# Mutating a minibinder against a cupin protein

The target is a cupin type-2 domain-containing protein from Bacillota.

Target sequence: MKLEKISDKIVYNENTISKRMLFNTGKVLNFMLNLKPGQGVPPHNHENSDMIIHVVSGDEGEVVTDGNRTMVTQGDVFHCDGIEMFSLTNTGKENMSCFVVLTPNPSQIYSKEF

Starting binder sequence: GLTKEHKEIIAEVARELGKKLGMSKEEVEEAIRQLNAYFDNLLRKGMIKPEELIFDKVYKESAKLVPQYKIMLSQ

Backbone model:
Amino acid sequence: MKLEKISDKIVYNENTISKRMLFNTGKVLNFMLNLKPGQGVPPHNHENSDMIIHVVSGDEGEVVTDGNRTMVTQGDVFHCDGIEMFSLTNTGKENMSCFVVLTPNPSQIYSKEF
Amino acid sequence: GLTKEHKEIIAEVARELGKKLGMSKEEVEEAIRQLNAYFDNLLRKGMIKPEELIFDKVYKESAKLVPQYKIMLSQ
């Protein structure tokens, strides 16, 4: 059993988004995605993986999946099929932190921290 | 969907932007895959027409995305 604390992985960067690893196994990639207001991830997909995202904290986020806009907030959990083009922007006034799971583990290039 | 010619234009644009941004070969290849998915999605949704996918248009749109892909993929 391995234990991590989400609170240790909530780190925000001034000029770029922040990604902090929770678990990177042979089967699962799990990390915290941390966004100051106005920050986000561009439209992208993980063609062979399912993605689950839980909004741990934050007042407002805009999710776009294949052109469909959905607003999310603290407490929300959502799933993206690997084929869907996904983007997320922190459109709120508060910092946003999201717990992200990708399975199967996608390319190793996505397991780098920053 | 994307034609072979569209994919060649996208790859050329991504390699040019990747060189300017100092991206690794692996990062450029992933950016190409993401741009192909992005433009193909726009075509399927009718948000762009096939004849609009020319070098200058692809370059303009990709220049907005590739720096963000670099940030998302590395550092």

All structures and binding effects described here are computed predictions, not laboratory measurements.

## 1. Position 27

E27, in the binder's second helix, rests against the target's I109. What happens when it is shortened, from E to D at position 27?

The mutant is predicted to bind about as well, so the starting design stays. D27 makes no lasting contact, which suggests that reaching I109 from here matters little.

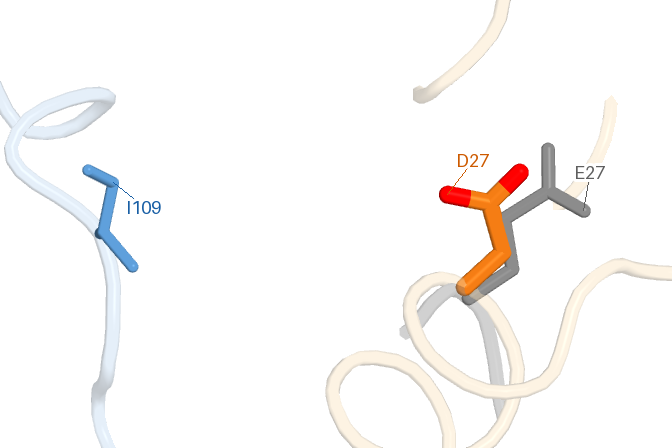
E to D at position 27 beside target I109, with the old side chain gray, the new one orange and target residues blue. In every panel, a dashed line is a polar contact in that particular model; the text follows the consensus of the predictions, so the two can differ.

## 2. Positions 41, 72 and 73

Binder N41 hydrogen-bonds to target D66 and touches M85. In the third helix, M72 lies against target P42 and H44, and L73 against I109 and Y110. What follows from N to E at position 41, M to L at position 72 and L to H at position 73?

Predicted binding is worse. The mutant cannot be placed reliably on the target, so contacts cannot tell us which mutation is responsible.

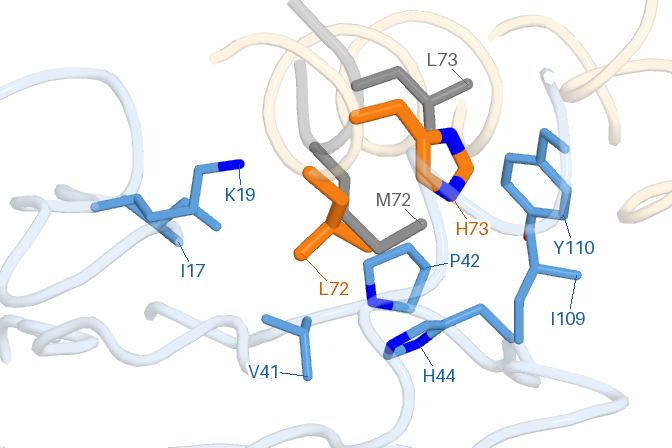
M to L at position 72 and L to H at position 73, near target P42, H44, I109 and Y110.

## 3. Position 72

How does M to Q at position 72 fare alone, where methionine meets target P42 and H44?

It is predicted to bind worse, and its placement is uncertain. Glutamine is similar in length but polar, so this spot may prefer a hydrophobic side chain.

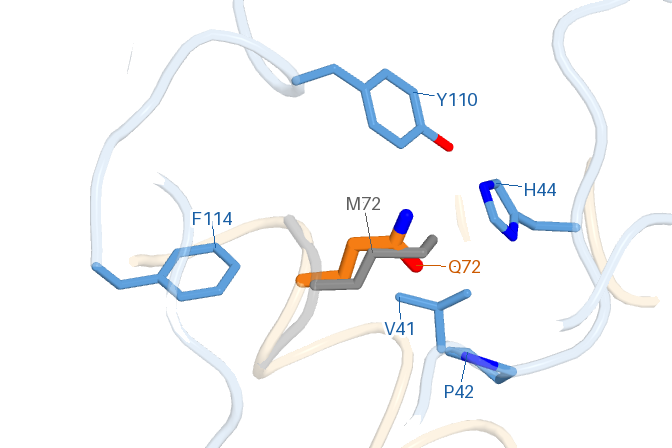
M to Q at position 72, among target P42, H44 and Y110.

## 4. Positions 27, 72 and 75

Binder E27 touches target I109, M72 touches P42 and H44, and the terminal Q75 has no regular partner. What about E to K at position 27, M to R at position 72 and Q to N at position 75?

This mutant is predicted to bind worse, with no dependable bound arrangement. Burying a charge at position 72 is a plausible cause, though it is not tested alone.

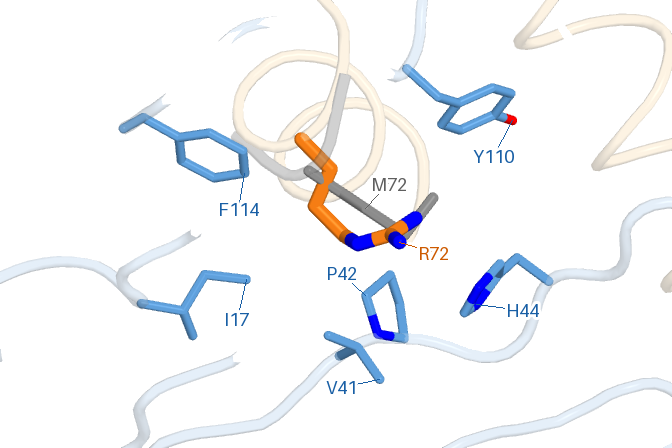
M to R at position 72, among target P42, H44 and Y110.

## 5. Position 45

Binder K45, in the second helix, leans on target D66. Does K to R at position 45 matter, given that both are positive?

The mutant is predicted to bind better and becomes the best design so far. R45 keeps the contact and adds a hydrogen bond to the backbone of D66, probably helped by its longer reach and broad guanidinium group. Elsewhere, binder L65 meets target P43, while binder R33 stops packing against target E47.

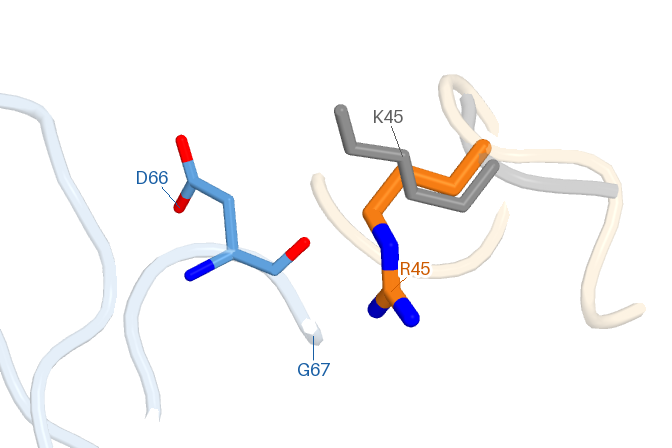
K to R at position 45, beside target D66 and G67.

## 6. Position 72

Binder M72 now nestles among target P42, H44 and Y110. What does an aromatic ring do here, with M to F at position 72?

Binding is predicted to be worse. F72 touches target V41 and H44 and makes a backbone hydrogen bond to K19, but loses P42 and Y110. Hydrophobicity alone seems insufficient; methionine's flexible shape may matter too.

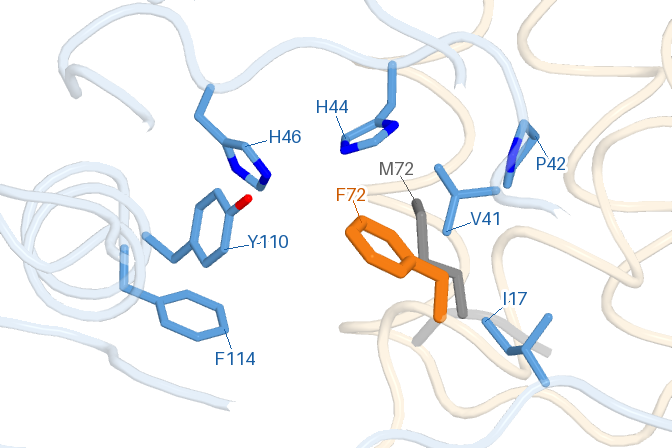
M to F at position 72, among target V41, P42, H44 and Y110.

## 7. Positions 38, 45 and 73

Binder Y38 touches target P43, R45 bonds to the D66 backbone, and L73 covers I109 and Y110. How do Y to W at position 38, R to T at position 45 and L to M at position 73 combine?

The result is predicted to bind worse. W38 adds target M85 and M73 keeps leucine's partners, but T45 only grazes D66. Losing arginine's hydrogen bond may outweigh the added packing, although the effects cannot be separated.

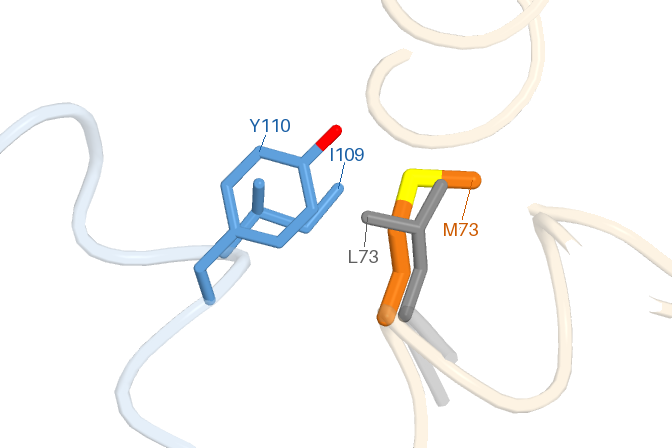
L to M at position 73, against target I109 and Y110.

## 8. Position 41

Binder N41 hydrogen-bonds to target D66 and touches M85. What comes of N to V at position 41?

The valine mutant is predicted to bind worse. V41 touches both partners, but its side chain cannot hydrogen-bond, which is the likely cost. Binder R45 also gives up packing against D66 and bonds to target N68.

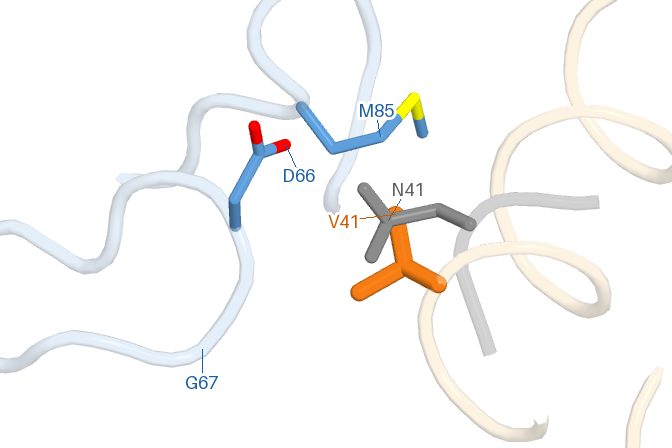
N to V at position 41, near target D66 and M85.

## 9. Position 68

Binder Q68, in the third helix, lies against target P42. Does adding a charge, with Q to E at position 68, make a difference?

Predicted binding is essentially unchanged, and Q68 stays. E68 still touches P42, suggesting that this contact tolerates a negative charge.

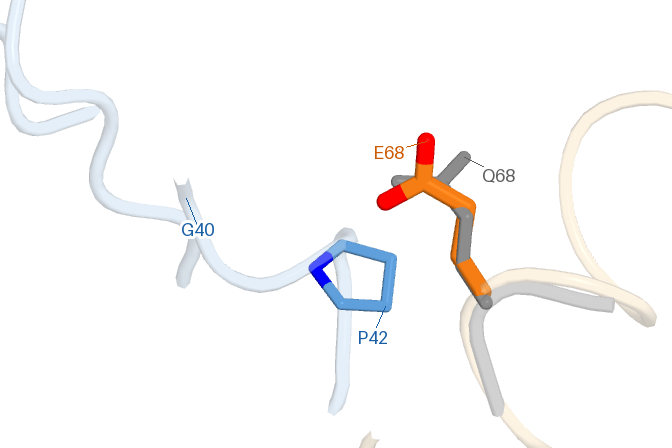
Q to E at position 68, beside target G40 and P42.

## 10. Position 34

From the second helix, binder Q34 touches target H44 and hydrogen-bonds to Y110 and the N45 backbone. What is the effect of Q to F at position 34?

The design is predicted to bind worse. F34 retains H44 but neither hydrogen bond, and binder R33 loses a bond to N45. Packing apparently cannot replace this polar network.

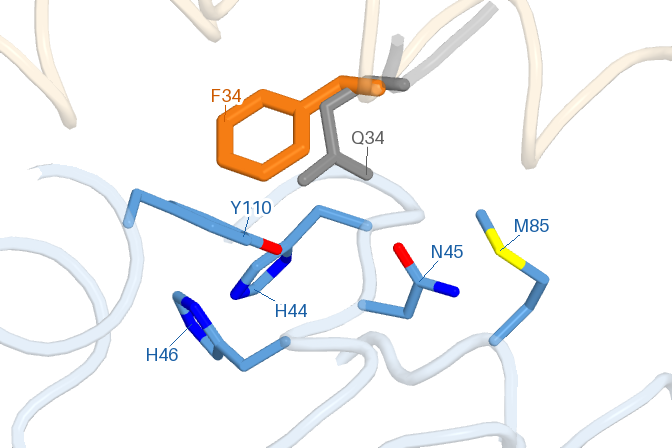
Q to F at position 34, among target H44, N45 and Y110.

## 11. Positions 25, 41 and 45

Binder K25 has no steady partner, while N41 and R45 both bond to target D66. Where do K to E at position 25, N to L at position 41 and R to K at position 45 lead?

They lead to worse predicted binding. E25 remains unengaged and K45 bonds to the D66 backbone, but L41 merely rests against D66 and M85. As with valine, the missing amide may contribute.

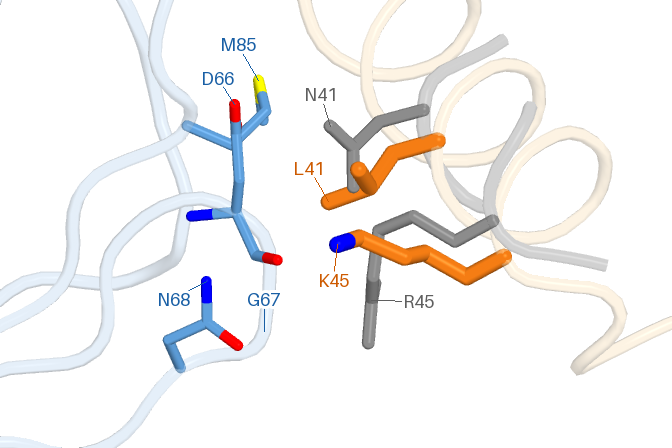
N to L at position 41 and R to K at position 45, near target D66, N68 and M85.

## 12. Position 75

In the best design so far, the binder's last residue, Q75, touches target F114. What does Q to W at position 75 do?

This mutant is predicted to bind better and is carried forward. W75 lies against target K19, R20, M21, F31 and E113, and hydrogen-bonds to the backbones of Y110 and K112. Binder M72 and S74 also gain backbone hydrogen bonds to K19. The large indole probably anchors the tail between the target's strands and its C-terminal stretch.

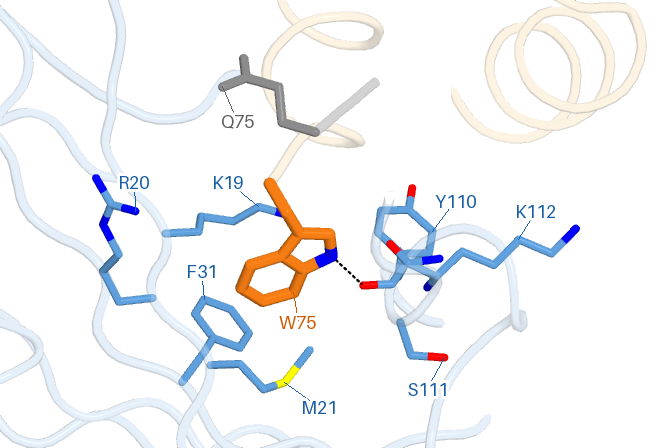
Q to W at position 75, among target K19, R20, M21, F31 and Y110.

## 13. Positions 27, 45 and 74

Binder E27 touches target I109, R45 bonds to the D66 backbone, and S74 bonds through its own backbone to K19. What happens with E to R at position 27, R to T at position 45 and S to T at position 74?

Predicted binding is far worse, and no reliable complex emerges to explain it. T45 also appears in mutant 7, making it a suspect, but only that.

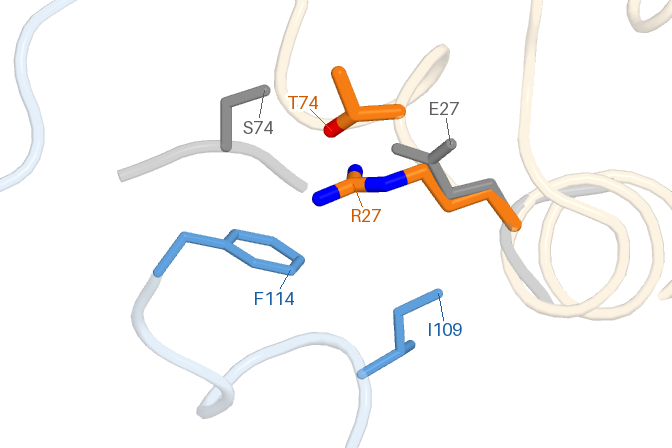
S to T at position 74 and E to R at position 27, overlaid on the earlier design's pose near target I109 and F114.

## 14. Positions 26, 30 and 69

Binder E26 touches target I109 and forms a salt bridge with K112. E30 touches target I109 and bonds to Y110, while Y69 touches P42 and bonds to the P43 backbone. What about E to V at position 26, E to I at position 30 and Y to F at position 69?

The mutant is predicted to bind far worse. V26 and I30 still touch I109, and F69 touches P42, but the salt bridge and those hydrogen bonds vanish. These polar links probably matter, though their individual shares are unknown.

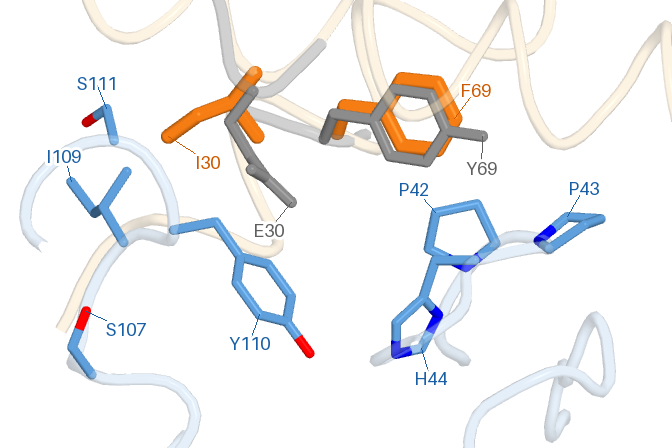
Y to F at position 69 and E to I at position 30, near target P42, P43, I109 and Y110.

## 15. Positions 41, 72 and 75

Binder N41 bonds to target D66, M72 sits among P42, H44 and Y110, and W75 covers the patch around M21. How do N to L at position 41, M to L at position 72 and W to Q at position 75 fare?

Together they make predicted binding far worse. L41 loses the D66 hydrogen bond, L72 keeps its packing but loses the backbone bond to target K19, and Q75 touches only K19. Removing the tryptophan likely explains part of the drop.

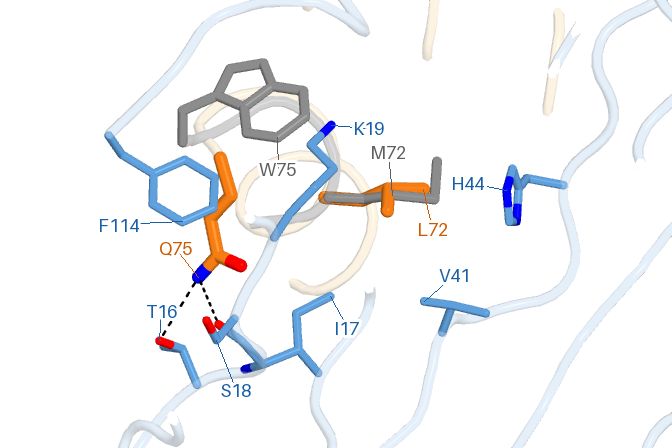
W to Q at position 75 and M to L at position 72, near target K19, H44 and F114.

## 16. Position 41

What does N to L at position 41 do by itself, where asparagine meets target D66 and M85?

Even alone, it is predicted to bind far worse. L41 touches both without a hydrogen bond, and binder R45 again trades packing against D66 for a bond to target N68. Alongside valine, this suggests that the amide both holds D66 and helps position R45.

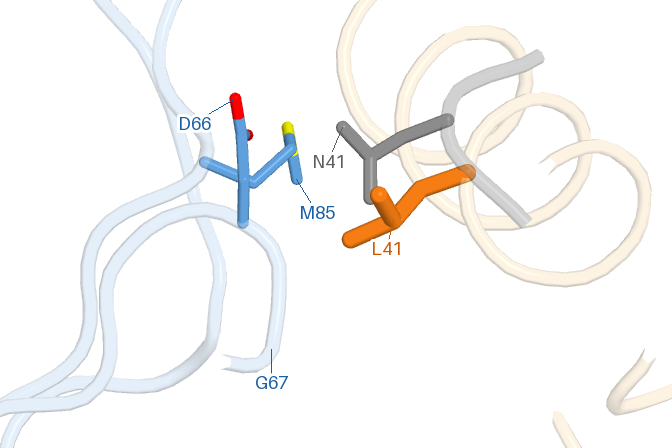
N to L at position 41, near target D66 and M85.

## 17. Positions 40, 68 and 73

Binder D40 has no lasting contact, Q68 touches target P42, and L73 covers I109 and Y110. What results from D to N at position 40, Q to M at position 68 and L to F at position 73?

The mutant is predicted to bind better, and all three mutations are kept. Their partners are unchanged, so the contacts do not explain the gain. M68 and F73 may fit their nonpolar surfaces more snugly, but no single mutation can be credited.

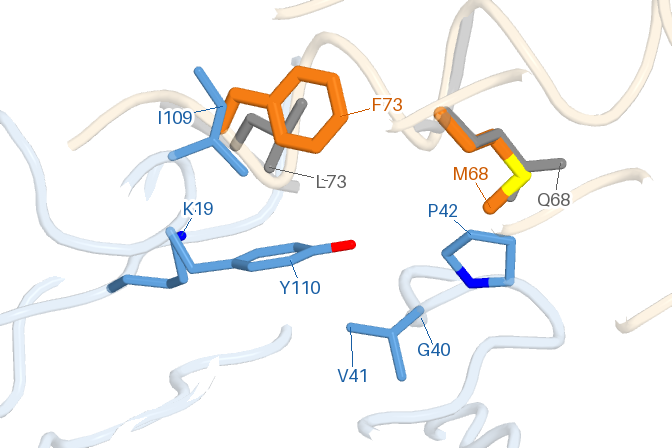
L to F at position 73 and Q to M at position 68, near target P42, I109 and Y110.

## What the predictions favor

Mutant 17 is the best design overall and is predicted to bind far better than the start. It carries N40, R45, M68, F73 and W75.

Final sequence: GLTKEHKEIIAEVARELGKKLGMSKEEVEEAIRQLNAYFNNLLRRGMIKPEELIFDKVYKESAKLVPMYKIMFSW

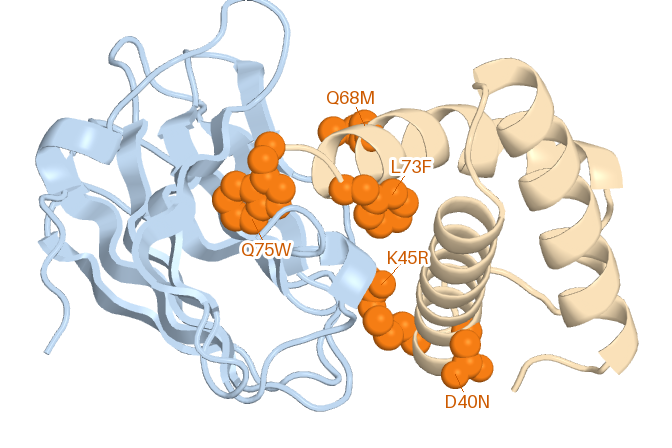
The final complex, with the target pale blue, the binder pale orange and mutated side chains as orange spheres.

Along the binder's second helix, the predictions favor polar side chains: glutamine at 34 for target N45 and Y110, and asparagine at 41 with arginine at 45 for target D66. Binder E26, E30 and, in the third helix, Y69 also seem worth keeping, though they are tested only together.

Toward the binder's end, they favor hydrophobic packing: flexible methionine at 72 among target P42, H44 and Y110, and tryptophan at 75 against target M21 and F31. Binder M68 and F73 are supported only in combination with N40.

The changes to avoid are nonpolar replacements for the amides at 34 and 41, glutamine or phenylalanine at 72, and probably a short side chain at 45.